Biochemist: The target is a PqqD family protein from Cryptobacteroides.

Target sequence: MKIRKGLKLRKIGSCHMVVKPGSKADLTDVYTLNGTAAWLWQKASGTDFTPEMMAGWLCDEYDVDRDTAEHDTAAMLEDWKKAGLLQDSAE

Starting nanobody sequence: QVQLVESGGGLVQVGGSLRLSCVVSGSFSDSAIMGWYRQAPGKRREMVADIYSYYLMKYAGSVKGRFTISRDNAKKTSYLQMNNVKPEDTGVYYCRLTDYGDYWGQGTQVTVSS

The two are predicted to dock like this:
């Protein structure tokens, strides 16, 4: 899976934001992420990643066991999918 | 079976603040999305904010930096903190729960006066 093309992460103060064009012609949507999600976004941006790779990144960088990392990664990626922030790797 | 009850609406001065609450009764999944929408007279109902299950929040660009959505899963409640309100924020505010289906509250009026 990949982060959808054209989405950029910006840090404004302590806030991590992604701006996405809205479903209506003149609207934009703004997403906010916590620090860990923003870090994972940066690691994943421009890559073809799997949930397993992302769980591995968490385990390597943070003091978290594998089962917890897999659970948190699955929950976060489901949110990103529902929000339309992901695209299929095969295209 | 799932019911949503909004509270906290009312009259607020331009530049002021207001906090809306939405209490959800009944059962819903951990993956449910809680949201706030609004409808001004003569306009379509529009998304204001959504809060996802794992620290992802979504905002309409028009409320960026002024409104904050949050949730308290133990109380089955979502909150919309409205700061620095503008006349354009006037309307009926509806809470939404997206789970296996879409559920809506009855709405609470917010009126911004000068």

Structural biologist: Every structure and binding outcome we discuss is computed, not measured.

Biochemist: Numbering sequentially along each chain, the first step is K58R. The binder's Lys58, in CDR2, rests against target Asp29 and Tyr31 and forms a salt bridge with Asp29. Will arginine let the binder engage more strongly?

Structural biologist: No, far less strongly, by the prediction. The variant has no reliable placement on the target. Arginine keeps the positive charge, so the original contacts don't explain this.

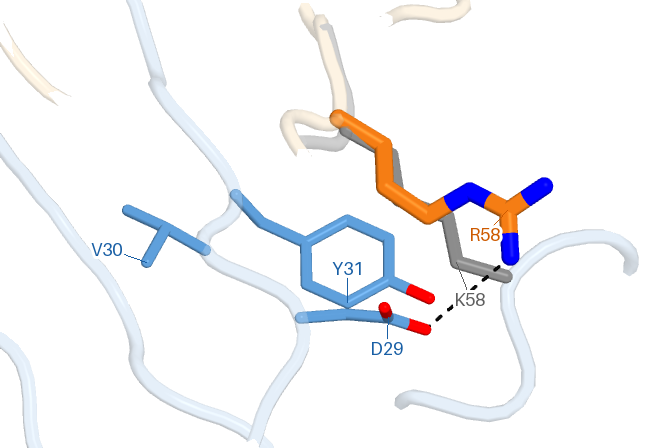
K58R, with the old side chain in gray, the new one in orange, and target Asp29, Val30 and Tyr31 in blue. Throughout, dashed lines are the polar contacts of just the one model drawn; some don't hold up in repeat predictions, and the text doesn't count them.

Biochemist: Binder Leu56 nestles among target Tyr31, Leu33, Asp79 and Leu85. Binder Tyr59 lies against target Thr32 and shares a backbone hydrogen bond with Val30. True or false: L56A with Y59H would boost affinity.

Structural biologist: False; predicted affinity falls sharply, and no convincing complex emerges. Alanine probably leaves a largely hydrophobic pocket underfilled, but either substitution could be responsible.

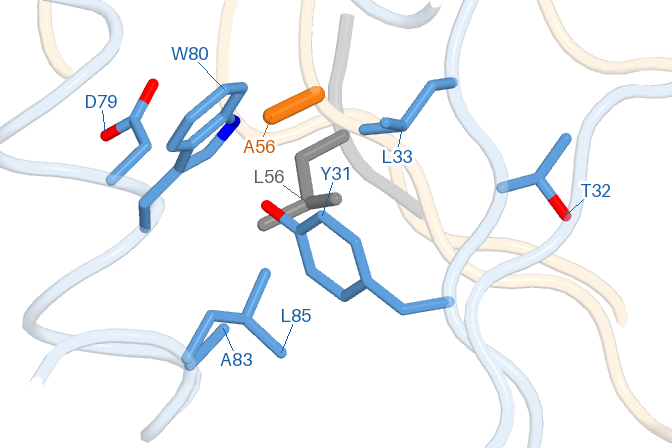
L56A amid target Tyr31, Leu33, Asp79 and Leu85.

Biochemist: Tyr52, in the binder's CDR2, leans on Asp79, Lys82 and Ala83 in a target helix. How does Y52T stack up against the best design so far?

Structural biologist: Far behind in modelled binding, with its position uncertain. Threonine is presumably too short to cover the helix as the ring does.

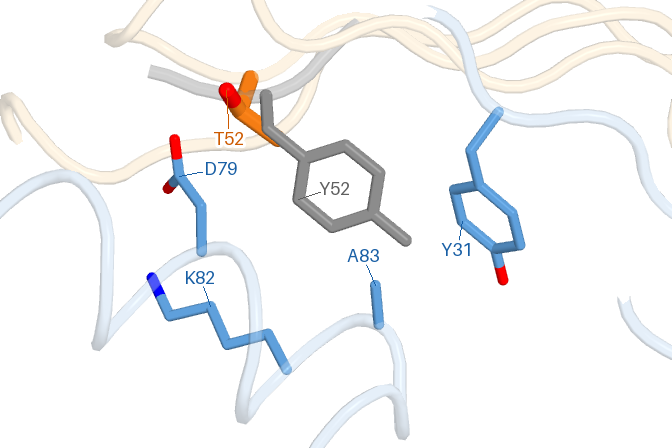
Y52T overlaid on the earlier pose, near target Asp79, Lys82 and Ala83.

Biochemist: Y52F alters that same ring, and comes with S53A. Binder Ser53 hydrogen-bonds to target Asp79 through both backbone and side chain. Is the pair worth synthesizing for tighter binding?

Structural biologist: No, it is predicted to bind much worse, with no clear docking arrangement. Each substitution removes a hydroxyl. Losing serine's bond to the carboxylate is a plausible cause, though the two effects can't be separated.

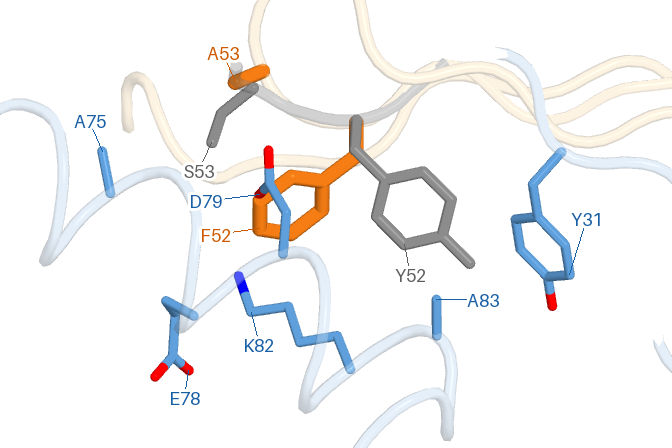
Y52F and S53A overlaid on the earlier pose, near target Asp79, Lys82 and Ala83.

Biochemist: Binder Ile33, in CDR1, touches target Lys82, while binder Met57 pairs backbone to backbone with target Thr32. Will I33E with M57Q strengthen engagement?

Structural biologist: No, computed binding is far weaker, and the geometry is unresolved. Glutamine could in principle keep the backbone bond, so I tentatively suspect the glutamate.

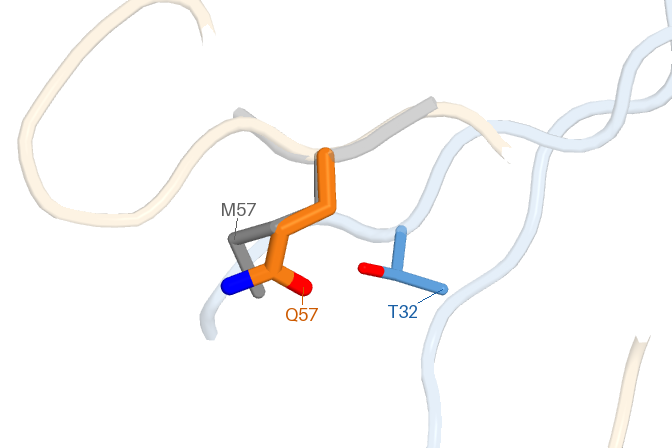
M57Q overlaid on the earlier pose, beside target Thr32.

Biochemist: True or false: I33E alone, replacing that contact with target Lys82, would raise affinity.

Structural biologist: False; expected affinity drops steeply, again without a trustworthy pose. Glutamate alone is enough to do the damage, despite the nearby lysine. Perhaps its charge is costly to bury, or is repelled by the helix's acidic residues.

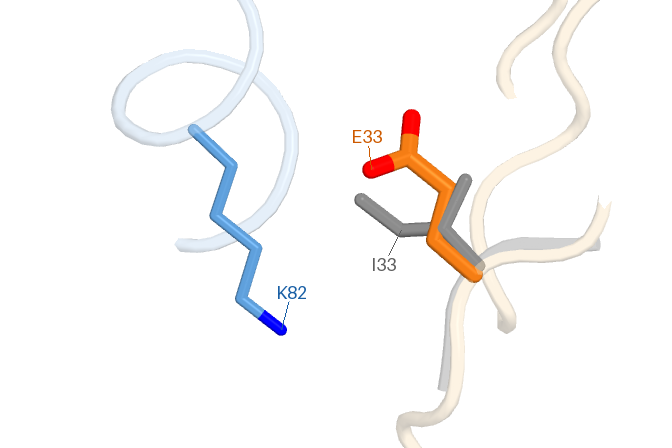
I33E overlaid on the earlier pose, beside target Lys82.

Biochemist: Y59R replaces the binder tyrosine that meets target Val30 and Thr32. How does it compare with the best design so far?

Structural biologist: It trails badly in the predictions, which settle on no binding mode. A flexible, charged side chain may be a poor replacement for a flat ring against this target strand.

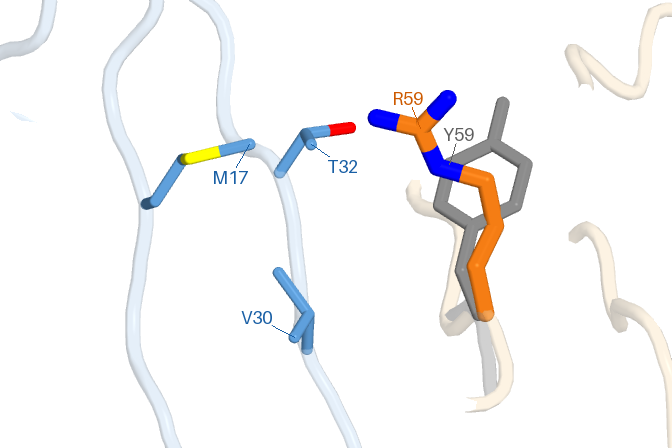
Y59R overlaid on the earlier pose, near target Met17, Val30 and Thr32.

Biochemist: I33V shortens the binder side chain touching target Lys82. Is it worth making if I want tighter binding?

Structural biologist: Yes, likely worth it: predicted binding improves, and I33V is carried forward. Val33 only grazes Lys82, so added contact doesn't explain the gain. The smaller, still nonpolar residue may ease crowding.

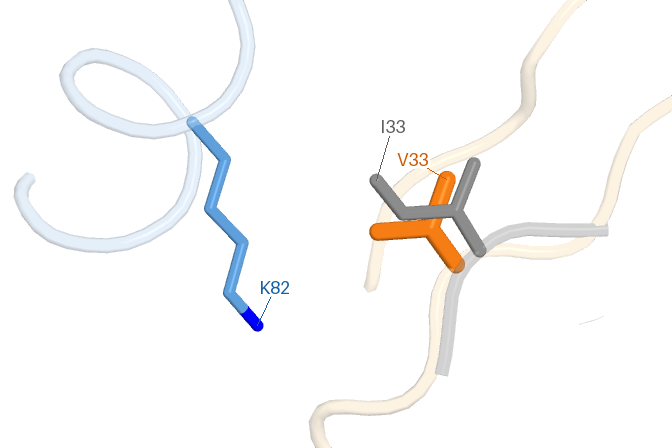
I33V beside target Lys82.

Biochemist: Binder Tyr54 lies against target Asp72, Ala75 and Met76, and its backbone hydrogen-bonds to Asp79. Will Y54K give a stronger grip?

Structural biologist: Yes, stronger in the model, so it joins I33V. Lys54 merely brushes target Asn34, and binder Ser53 loses its backbone bond to Asp79. However, binder Tyr55 now settles against target Ala37 and Met76. Removing one ring may let its neighbor fit better.

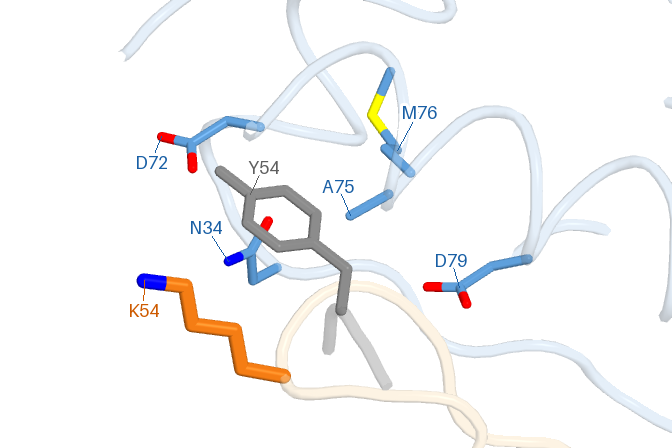
Y54K with target Asn34, Asp72, Ala75, Met76 and Asp79.

Biochemist: In this design, Ser31 of the binder's CDR1 hydrogen-bonds to target Lys82 through backbone and side chain. True or false: S31N would boost affinity.

Structural biologist: False; predicted affinity stays about level, and serine remains. Asn31 keeps only the backbone bond, suggesting that the side-chain bond contributes little.

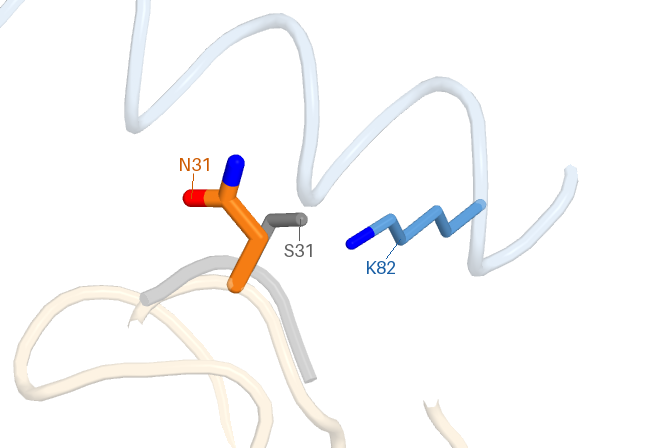
S31N beside target Lys82.

Biochemist: The next step combines S53I and Y59T. Binder Ser53 still bonds to target Asp79, and binder Tyr59 meets target Val30 and Thr32. Where does the pair stand against the best design so far?

Structural biologist: A long way behind in computed binding, with no dependable placement. Isoleucine lacks serine's hydroxyl and threonine lacks tyrosine's broad face; either loss could matter.

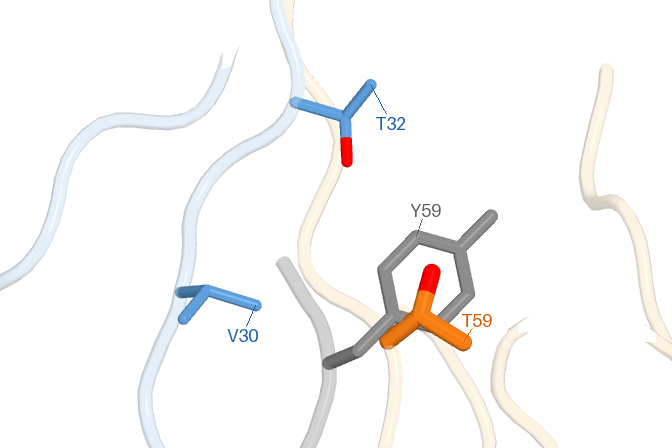
Y59T beside target Val30 and Thr32.

Biochemist: Binder Tyr52 covers target Asp79, Lys82 and Ala83. Binder Tyr55 contacts target Ala37, Asp72 and Met76, and pairs with the backbone of Asn34. Is Y52S with Y55N worth synthesizing?

Structural biologist: No, it is expected to bind far worse, and how it would dock is unclear. Trading both rings for small polar groups probably strips away packing. That fits Y52T, but leaves the share of Y55N unknown.

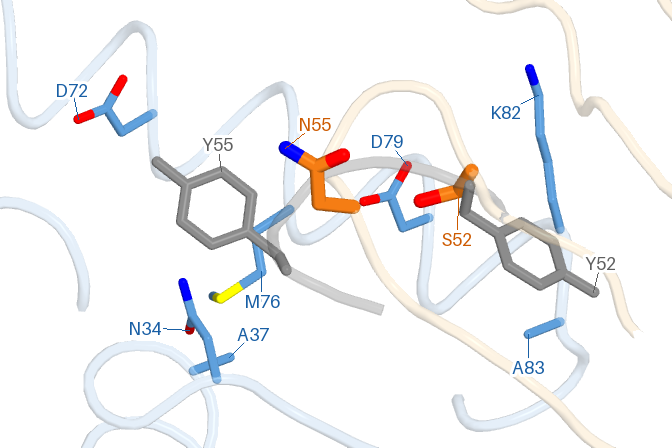
Y52S and Y55N overlaid on the earlier pose, near target Asn34, Ala37, Met76, Asp79 and Lys82.

Biochemist: Back to binder Leu56, among target Tyr31, Leu33, Asp79 and Leu85. Will L56E make the binder engage more strongly?

Structural biologist: No, predicted binding is much weaker, with no well-defined complex. The likely trouble is a carboxylate buried among hydrophobic side chains, beside the already negative Asp79.

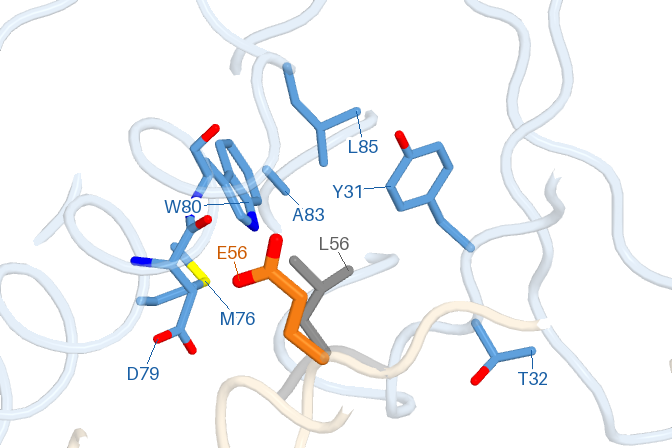
L56E overlaid on the earlier pose, amid target Tyr31, Asp79, Trp80 and Leu85.

Biochemist: True or false: L56K, putting the opposite charge in that leucine's pocket, would increase affinity.

Structural biologist: False; modelled affinity plunges, and the binder's position is doubtful. Lysine could in principle pair with target Asp79, but with both charges faring badly, the pocket seems to need a nonpolar occupant.

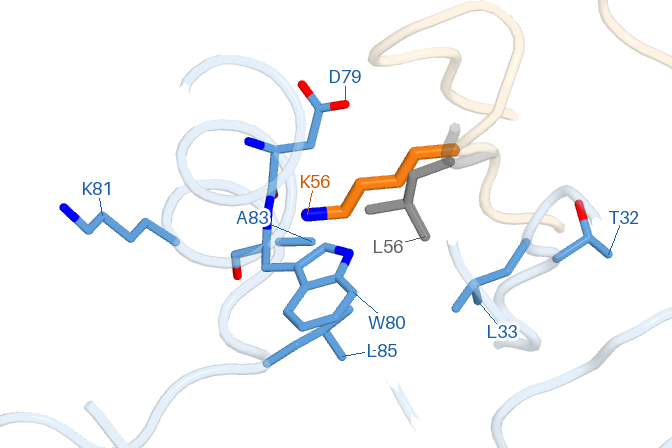
L56K overlaid on the earlier pose, amid target Leu33, Asp79, Trp80 and Leu85.

Biochemist: S53R replaces the binder serine that hydrogen-bonds to target Asp79. How does it stack up against the best design so far?

Structural biologist: Far behind, the predictions say, and they offer no credible pose. A salt bridge looks possible on paper, but arginine may be too bulky for a spot where serine already reaches the aspartate.

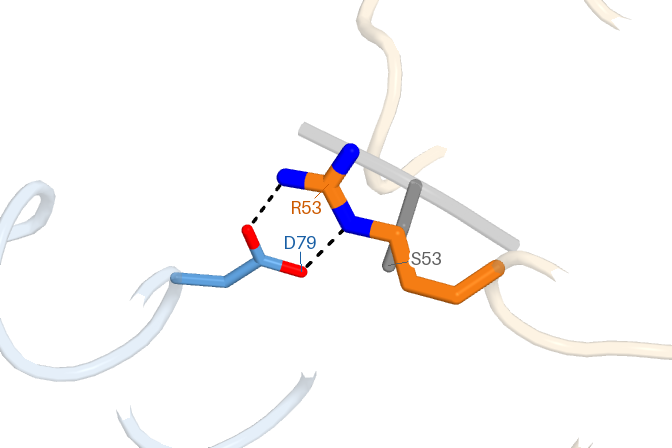
S53R beside target Asp79.

Biochemist: Y59K removes the binder ring lying on target Thr32, at the position whose backbone bonds to Val30. Is it worth making for tighter binding?

Structural biologist: No, its computed binding is much worse. Lys59 keeps the backbone bond but loses the packing against Thr32, and the binder's framework Lys64 loses its contact with Val30. Backbone pairing alone appears insufficient here.

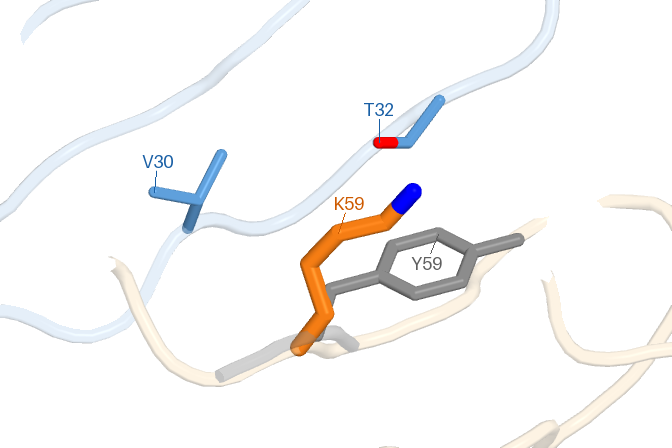
Y59K beside target Val30 and Thr32.

Biochemist: Now take K58R with T98W. Binder Lys58 touches target Tyr31 and forms a salt bridge with Asp29, while Thr98, in CDR3, has no consistent target contact. Will the pair strengthen engagement?

Structural biologist: Yes, binding is predicted to be stronger, and both are kept. Arg58 preserves lysine's contacts. Trp98 has no consistent target contact either, but neighboring Asp99 gains packing and a salt bridge with target Lys82, so tryptophan may reposition CDR3. Still, K58R alone fares badly in the starting design, which also differs at positions 33 and 54, and no variant isolates T98W, so neither gets sole credit.

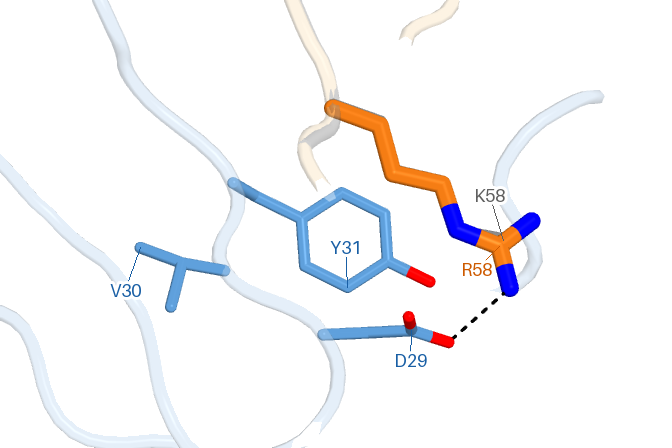
K58R beside target Asp29, Val30 and Tyr31.

Biochemist: Which design is best overall?

Structural biologist: The one carrying I33V, Y54K, K58R and T98W. It is predicted to bind far better than the start, with a confidently modelled interface.

Final sequence: QVQLVESGGGLVQVGGSLRLSCVVSGSFSDSAVMGWYRQAPGKRREMVADIYSKYLMRYAGSVKGRFTISRDNAKKTSYLQMNNVKPEDTGVYYCRLWDYGDYWGQGTQVTVSS

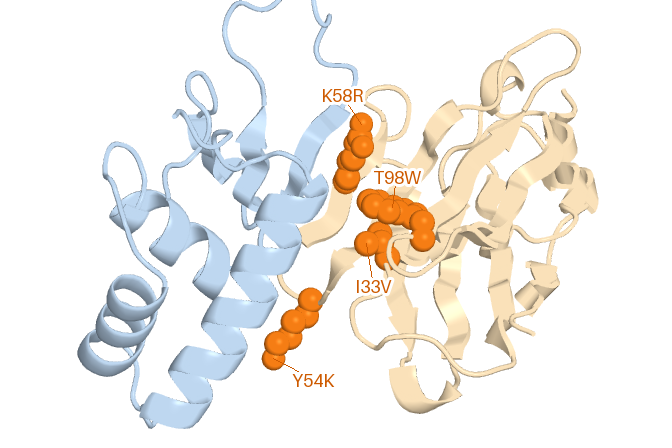
The whole final complex, with the target in pale blue, the binder in pale orange, and side chains that differ from the start as orange spheres.

Biochemist: So what does this target want from a binder?

Structural biologist: The predictions favor an interface carried by CDR2. Binder Met57, Tyr59 and framework Gly61 pair their backbones with target Thr32, Val30 and Thr28, respectively. Around that pairing, they favor hydrophobic leucine at 56, tyrosine rings at 52, 59 and probably 55, and a small hydrogen-bonding serine at 53 facing target Asp79. Salt bridges link binder Arg58 to target Asp29 and binder Asp99 to target Lys82, although Asp99 also sits near the like-charged target Glu78.

Beside this core, the models prefer valine at 33 and lysine at 54, which hardly contact the target and may give their neighbors room. Arg58 is favored only in the design that also has those changes and Trp98.

They argue against charge at 56, positive side chains at 59, glutamate at 33, bulk at 53 and small residues at 52. A nearby opposite charge on the target is not enough reason to add a charged residue: I33E, L56K and S53R all offer such a pairing, and all are predicted to bind far worse.